Scientist: The target is a DNA breaking-rejoining protein, with this sequence: MTKWIGAVLGAGLALVAQGAAAQQSEDVSFAPGNYGTMITGMIVGHEYRDYRLGAQAGQELFVDLKVTQTDGFGIAYLNILPPGSDDVAIYVGSMDEDSTETVPLPEDGTYTIRVYLMGNDRDAGASVSYAIDVSIQ

The starting design is a 64-residue minibinder: RNYVRVMERLARRLAEAGRDKPPDAVMSRFLAQADDIHREQGEVVTPEQRAEYERIMQEALAAR

Structure prediction before any mutation:
Amino acid sequence: MTKWIGAVLGAGLALVAQGAAAQQSEDVSFAPGNYGTMITGMIVGHEYRDYRLGAQAGQELFVDLKVTQTDGFGIAYLNILPPGSDDVAIYVGSMDEDSTETVPLPEDGTYTIRVYLMGNDRDAGASVSYAIDVSIQ
Amino acid sequence: RNYVRVMERLARRLAEAGRDKPPDAVMSRFLAQADDIHREQGEVVTPEQRAEYERIMQEALAAR
């Protein structure tokens, strides 16, 4: 069947995408007069979720991630990516020493909060539901 | 980089999450994740570090 011509052109990209963890991205907005909200979601194994948030240099981002339901250990992390980054982070949750909740934002632009699993929960394909309290101050 | 504080935080989280599991199973999972954290930094856990991480996890299990 010649319908595979489009698949061939994207085969390298499709193979990379098929090997990549599932991801979803959404914009975060606050109700009028508010500077915070609560985000809820669920990830499984190698999945991650991105939450995009606009901010200005000198603001601080408060984040508080809590696991609400899981069939694993329930150890979830988040990273905060600066504007224009798809990987490099200004805050790496898995290397946090002290349960940091407030992160200074050095640039104007759209930041990404990336929620993910690591270690046993990731590798065993655990399901983790979470809530994130997010605010900008 | 202060791995001791990172491992102390992880140990507390695993001790709580694993309350319904045998202590040896929780220890094994903690050490496996310590290996993963070091590997992500291009490093291997040394015998001295492993002994310290085992002590950290034992203390977290005892404190719960």

Where do they meet?

Colleague: Mostly along the target's loops. Binder helix 1 lies against target F73 and I75 and against the stretch from M95 to D98. Helix 2 also reaches F73 and M95, and faces target Y77 on a strand, M118 in a loop, and N120 and R122 in a helix. The structures are models, and every effect on binding comes from a calculation rather than an experiment.

Scientist: With the starting design as the template, what does R29H in binder helix 2 do?

Colleague: Predicted affinity increases, and this mutant becomes the template. Histidine rests against target F73 and N120, as arginine did, while binder R1 loses touch with target M95. A compact ring may suit the aromatic F73 better than a long charged chain, though the contacts alone don't explain the gain.

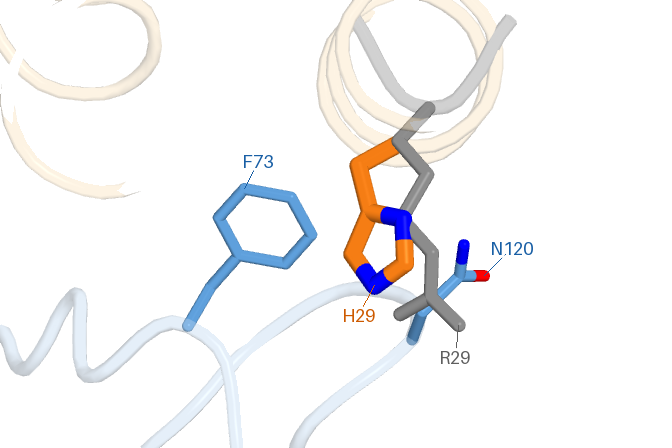
R29H beside target F73 and N120, with the old side chain in gray, the new one in orange and target residues in blue. In every panel, a dashed line is a polar contact in that particular model; the description keeps to bonds found in a majority of the models.

Scientist: What about V6K, in helix 1?

Colleague: It is predicted to be damaging, so valine stays. Valine sits against target M95 and E97, whereas the lysine mutant cannot be placed with confidence. Acidic neighbors might seem to invite a positive charge, but this spot may prefer a small nonpolar group.

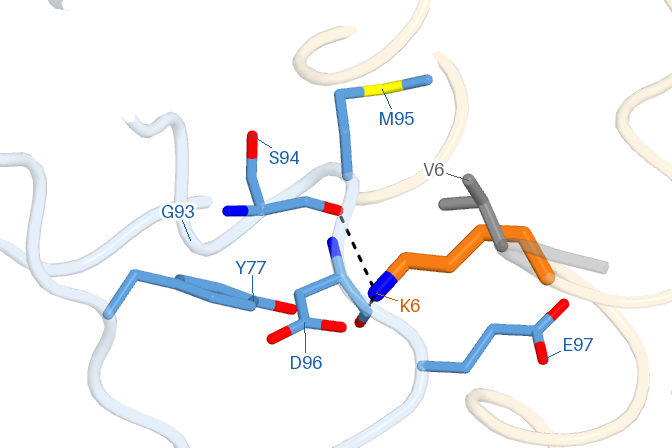
V6K with target Y77 and the loop from G93 to E97.

Scientist: And N2Y, in the binder's opening loop?

Colleague: The substitution is predicted to be tolerated, without a gain, and isn't kept. Tyrosine touches target E97 just as asparagine does. Binder R9 picks up a hydrogen bond to the backbone of target D96, with no evident net benefit.

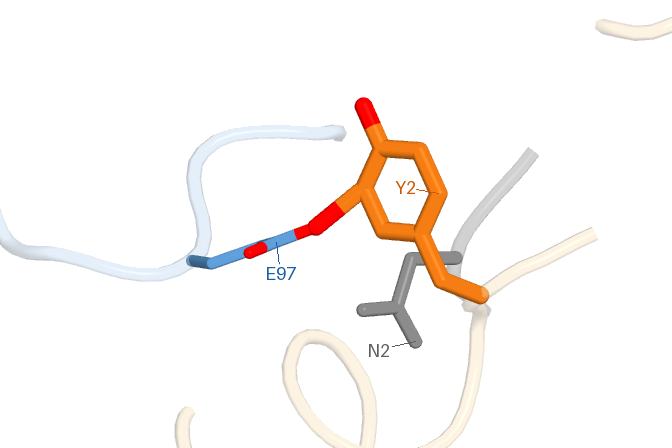
N2Y next to target E97.

Scientist: How does L14F in helix 1 fare?

Colleague: It is predicted to stabilize the complex greatly, and joins H29 in the template. Both leucine and phenylalanine lie against target F73 and I75. Since the partners are unchanged, the likely difference is fit: a broad aromatic ring can cover more of this hydrophobic patch.

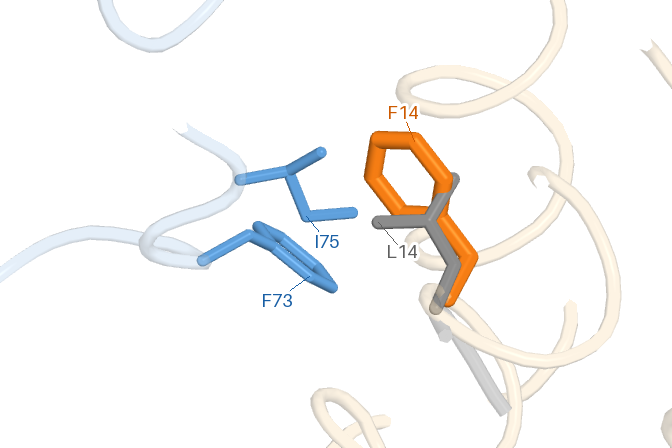
L14F with target F73 and I75.

Scientist: What happens with D36A, in helix 2?

Colleague: Predicted affinity decreases, and the template keeps aspartate. There, D36 touches target M118, hydrogen-bonds to the backbone of G119 and forms a salt bridge with R122. Alanine only grazes M118 and G119. Binder H29 and Q33 gain hydrogen bonds nearby, and binder R39 is no longer close to the like charge of target R122, but some packing by binder L10 and Q33 disappears. The gains apparently cannot replace what the carboxylate provides.

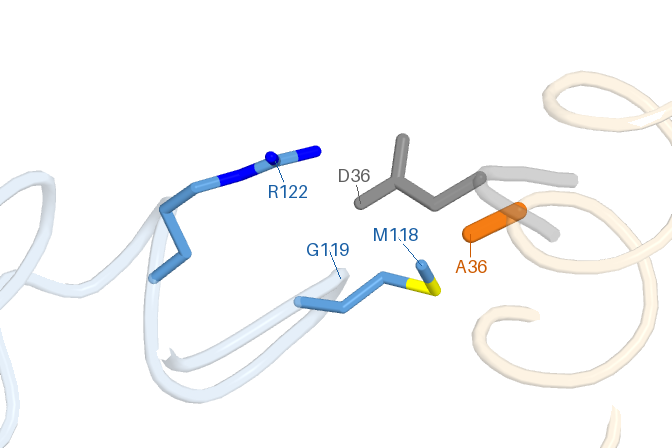
D36A with target M118, G119 and R122.

Scientist: Back in helix 1, what does A17W do?

Colleague: This mutant is predicted to be severely damaging and is set aside. Tryptophan touches target F73, as alanine does, but its surroundings shift. Binder K21 loses target F73, binder L10 loses target I75, and binder R9 gives up a hydrogen bond to the target D98 backbone, although binder R13 gains one to the target G74 backbone. The bulky ring probably crowds the loop and displaces its neighbors.

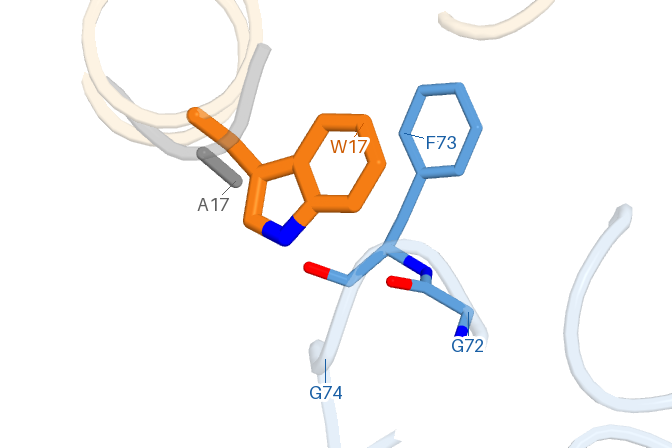
A17W beside target G72, F73 and G74.

Scientist: And R1H, at the binder's N-terminus?

Colleague: Predicted affinity is about the same, so arginine remains. In the current template R1 leans on target M95, and histidine does likewise. That contact doesn't seem to require arginine's length or charge.

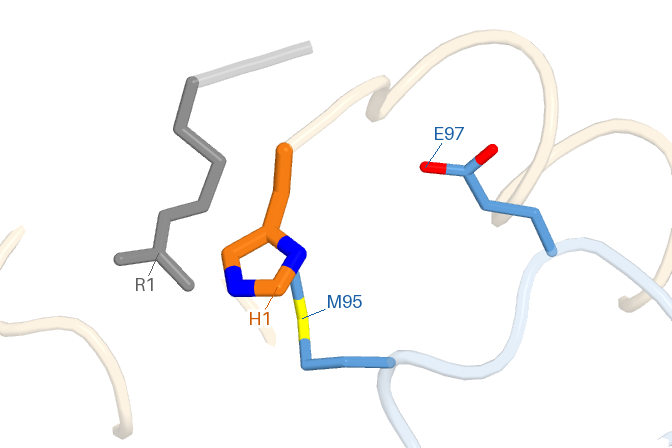
R1H with target M95 and E97.

Scientist: What about D36E in helix 2?

Colleague: It is predicted to be tolerated, leaving the template as it is. Glutamate preserves the contact with target M118, the hydrogen bond to the G119 backbone and the salt bridge with R122. Binder R39 also ends up farther from R122. Set beside alanine, this suggests that the acidic group matters more than the exact length of the chain carrying it.

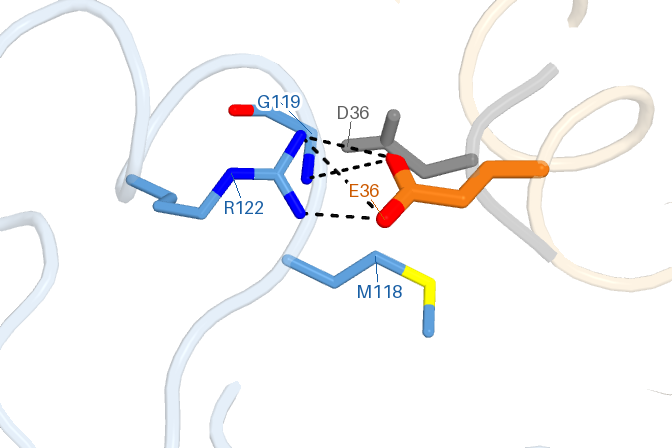
D36E with target M118, G119 and R122.

Scientist: A turn earlier on that helix, how does Q33V do?

Colleague: Predicted affinity hardly moves, and glutamine stays. Valine keeps the contact with target M118 but cannot make glutamine's hydrogen bond to target Y77. Packing is redistributed: binder A17, A32 and I37 gain target I75, G119 and S94, respectively, while binder L10, I37 and Q41 lose target I75, M118 and M95. These changes may roughly cancel.

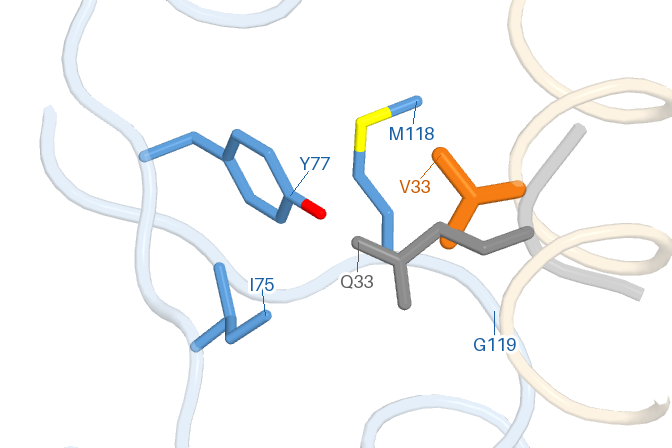
Q33V among target I75, Y77, M118 and G119.

Scientist: What is the effect of A17M in helix 1?

Colleague: It is predicted to destabilize the complex strongly, so it is dropped. Methionine meets target F73 just as alanine does, and that contact doesn't explain the loss. Together with tryptophan, it suggests there is little room here even for a flexible side chain.

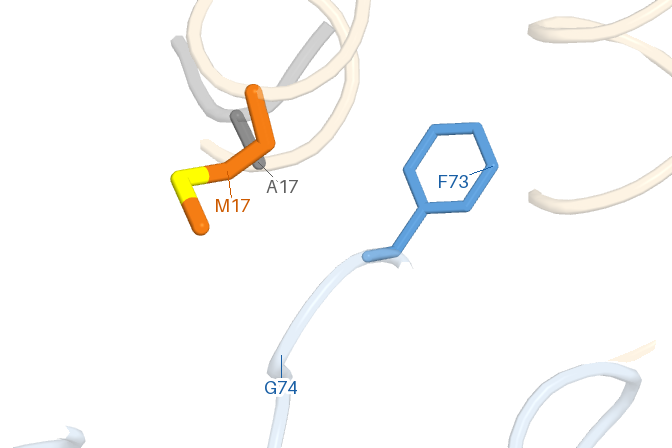
A17M beside target F73 and G74.

Scientist: And F14Y, on the same helix?

Colleague: The substitution is predicted to be neutral, and phenylalanine is retained. Tyrosine still covers target F73 and I75, which fits the idea that the aromatic ring is what counts. Elsewhere, binder N2 gains a backbone hydrogen bond to target E97, and binder L10 leaves target I75. Binder D36 loses its contacts with target M118 and G119 but keeps its salt bridge, hinting that the charge pair is its more important role.

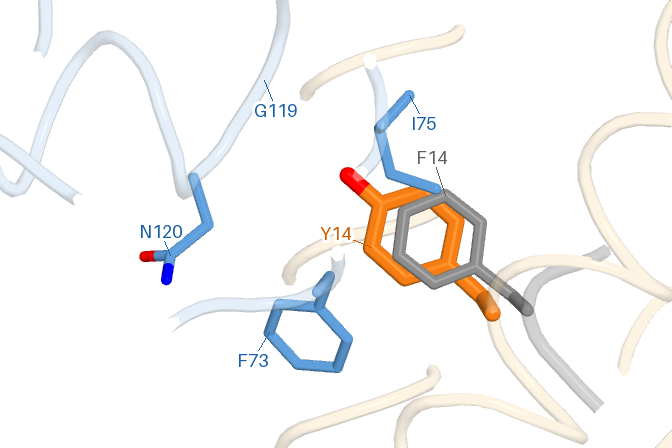
F14Y with target F73, I75, G119 and N120.

Scientist: What does V6W do, near the start of helix 1?

Colleague: Predicted affinity is much lower, and the template keeps valine. Where valine nestles against target M95, the tryptophan mutant has no reliable modelled arrangement, so its contacts can't be interpreted. Lysine and tryptophan differ chemically but are both larger than valine, making size a plausible common problem.

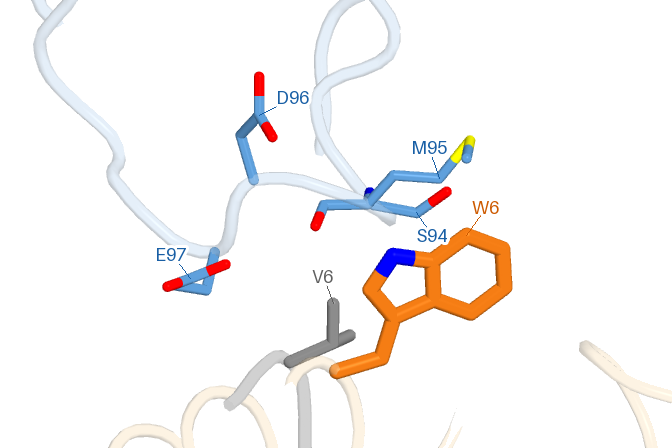
V6W with target S94, M95, D96 and E97.

Scientist: How about I37L, in helix 2?

Colleague: It is predicted to be damaging and isn't carried forward. Leucine keeps isoleucine's contact with target M118 and adds S94, and binder H29 gains a hydrogen bond to target N120. However, binder L10, D36 and Q41 come away from target I75, M118 and M95, respectively. The two side chains are the same size, so moving the branch point may be enough to disturb the fit.

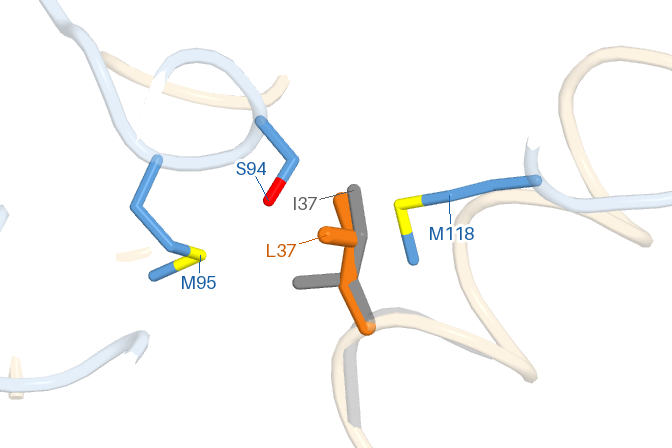
I37L with target S94, M95 and M118, the old binder overlaid on the new pose.

Scientist: And A17Q in helix 1?

Colleague: Predicted affinity decreases, so alanine stays. Glutamine trades alanine's nonpolar contact with target F73 for a hydrogen bond to that residue's backbone. The penalty is milder than for tryptophan or methionine, but the bond apparently doesn't pay for the extra bulk.

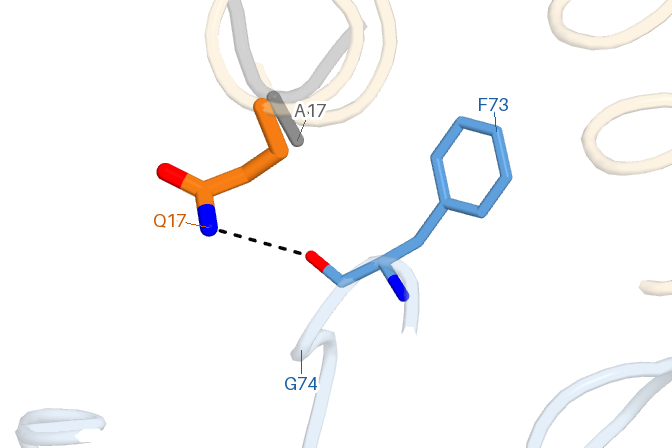
A17Q beside target F73 and G74.

Scientist: What happens with Q33D in helix 2?

Colleague: It is predicted to be highly advantageous, and enters the template alongside F14 and H29. Aspartate keeps the hydrogen bond to target Y77 and the contact with M118, and now also presses against Y77. Binder L10 shifts from target I75 to Y77, while binder R9 and A32 gain target D96 and G119. Binder A17 and Q41 lose target F73 and M95. A short, charged acceptor may bond more effectively with the tyrosine hydroxyl and let the helices settle closer. That would fit the valine result if glutamine's bond is worth relatively little.

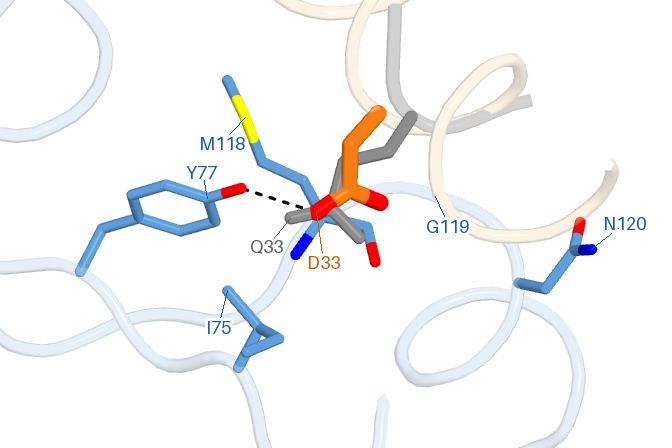
Q33D among target I75, Y77, M118, G119 and N120.

Scientist: What about R9H, in helix 1?

Colleague: Predicted affinity is essentially unchanged, and the mutant isn't adopted. Arginine lies along target D96, E97 and D98. Histidine keeps those partners, adds S99 and hydrogen-bonds to the D98 backbone, but binder R5 loses its salt bridge with target D98, perhaps offsetting the gain.

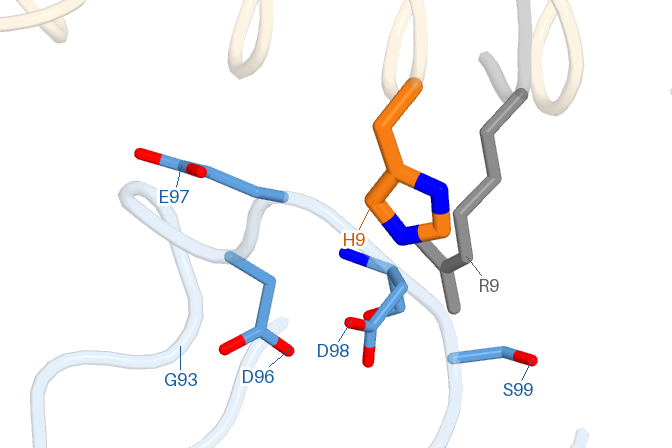
R9H with target G93, D96, E97, D98 and S99.

Scientist: And R9K?

Colleague: It is predicted to be tolerated, with no improvement, so arginine remains. Lysine forms a salt bridge with target D96 and a hydrogen bond to the D98 backbone. It still rests on D98 but gives up arginine's packing against D96 and E97. This acidic loop seems to accept several ways of being engaged.

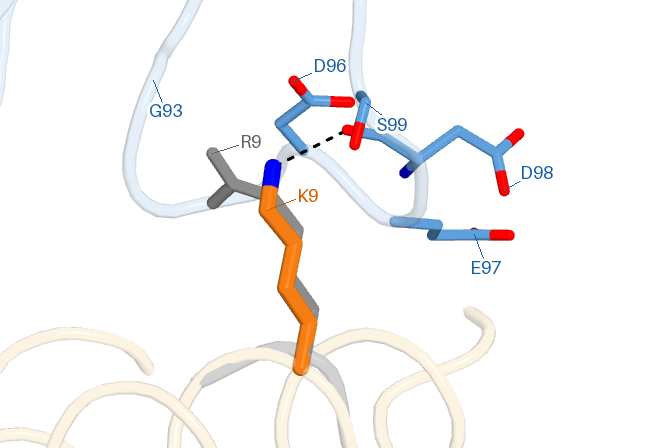
R9K with target G93, D96, E97, D98 and S99.

Scientist: Which design comes out best overall?

Colleague: The one carrying L14F, R29H and Q33D, whose predicted affinity is far higher than that of the starting design and whose interface is modelled with confidence. Its sequence is: RNYVRVMERLARRFAEAGRDKPPDAVMSHFLADADDIHREQGEVVTPEQRAEYERIMQEALAAR

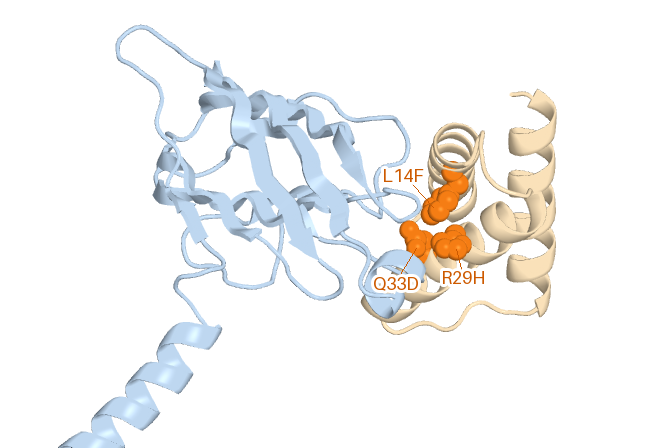
The whole final complex, with the target in pale blue, the binder in pale orange and the side chains changed by L14F, R29H and Q33D as orange spheres.

Scientist: So what does this target want from a binder?

Colleague: The predictions favor an aromatic ring, phenylalanine or tyrosine, at binder position 14 over target F73 and I75, and aspartate at 33 against target Y77. They prefer histidine to arginine at 29, beside target F73 and N120. Position 36 does best with an acid of either length facing target R122, and 37 with isoleucine rather than leucine against target M118. Binder positions 1, 2 and 9, along the target loop from M95 to D98, accept the alternatives tried without benefit.

The predictions argue against removing the acid at 36 or enlarging the small residues. They favor keeping valine at 6 beside target M95 and alanine at 17 near target F73, where every larger replacement tried lowers predicted affinity, even one that adds a hydrogen bond.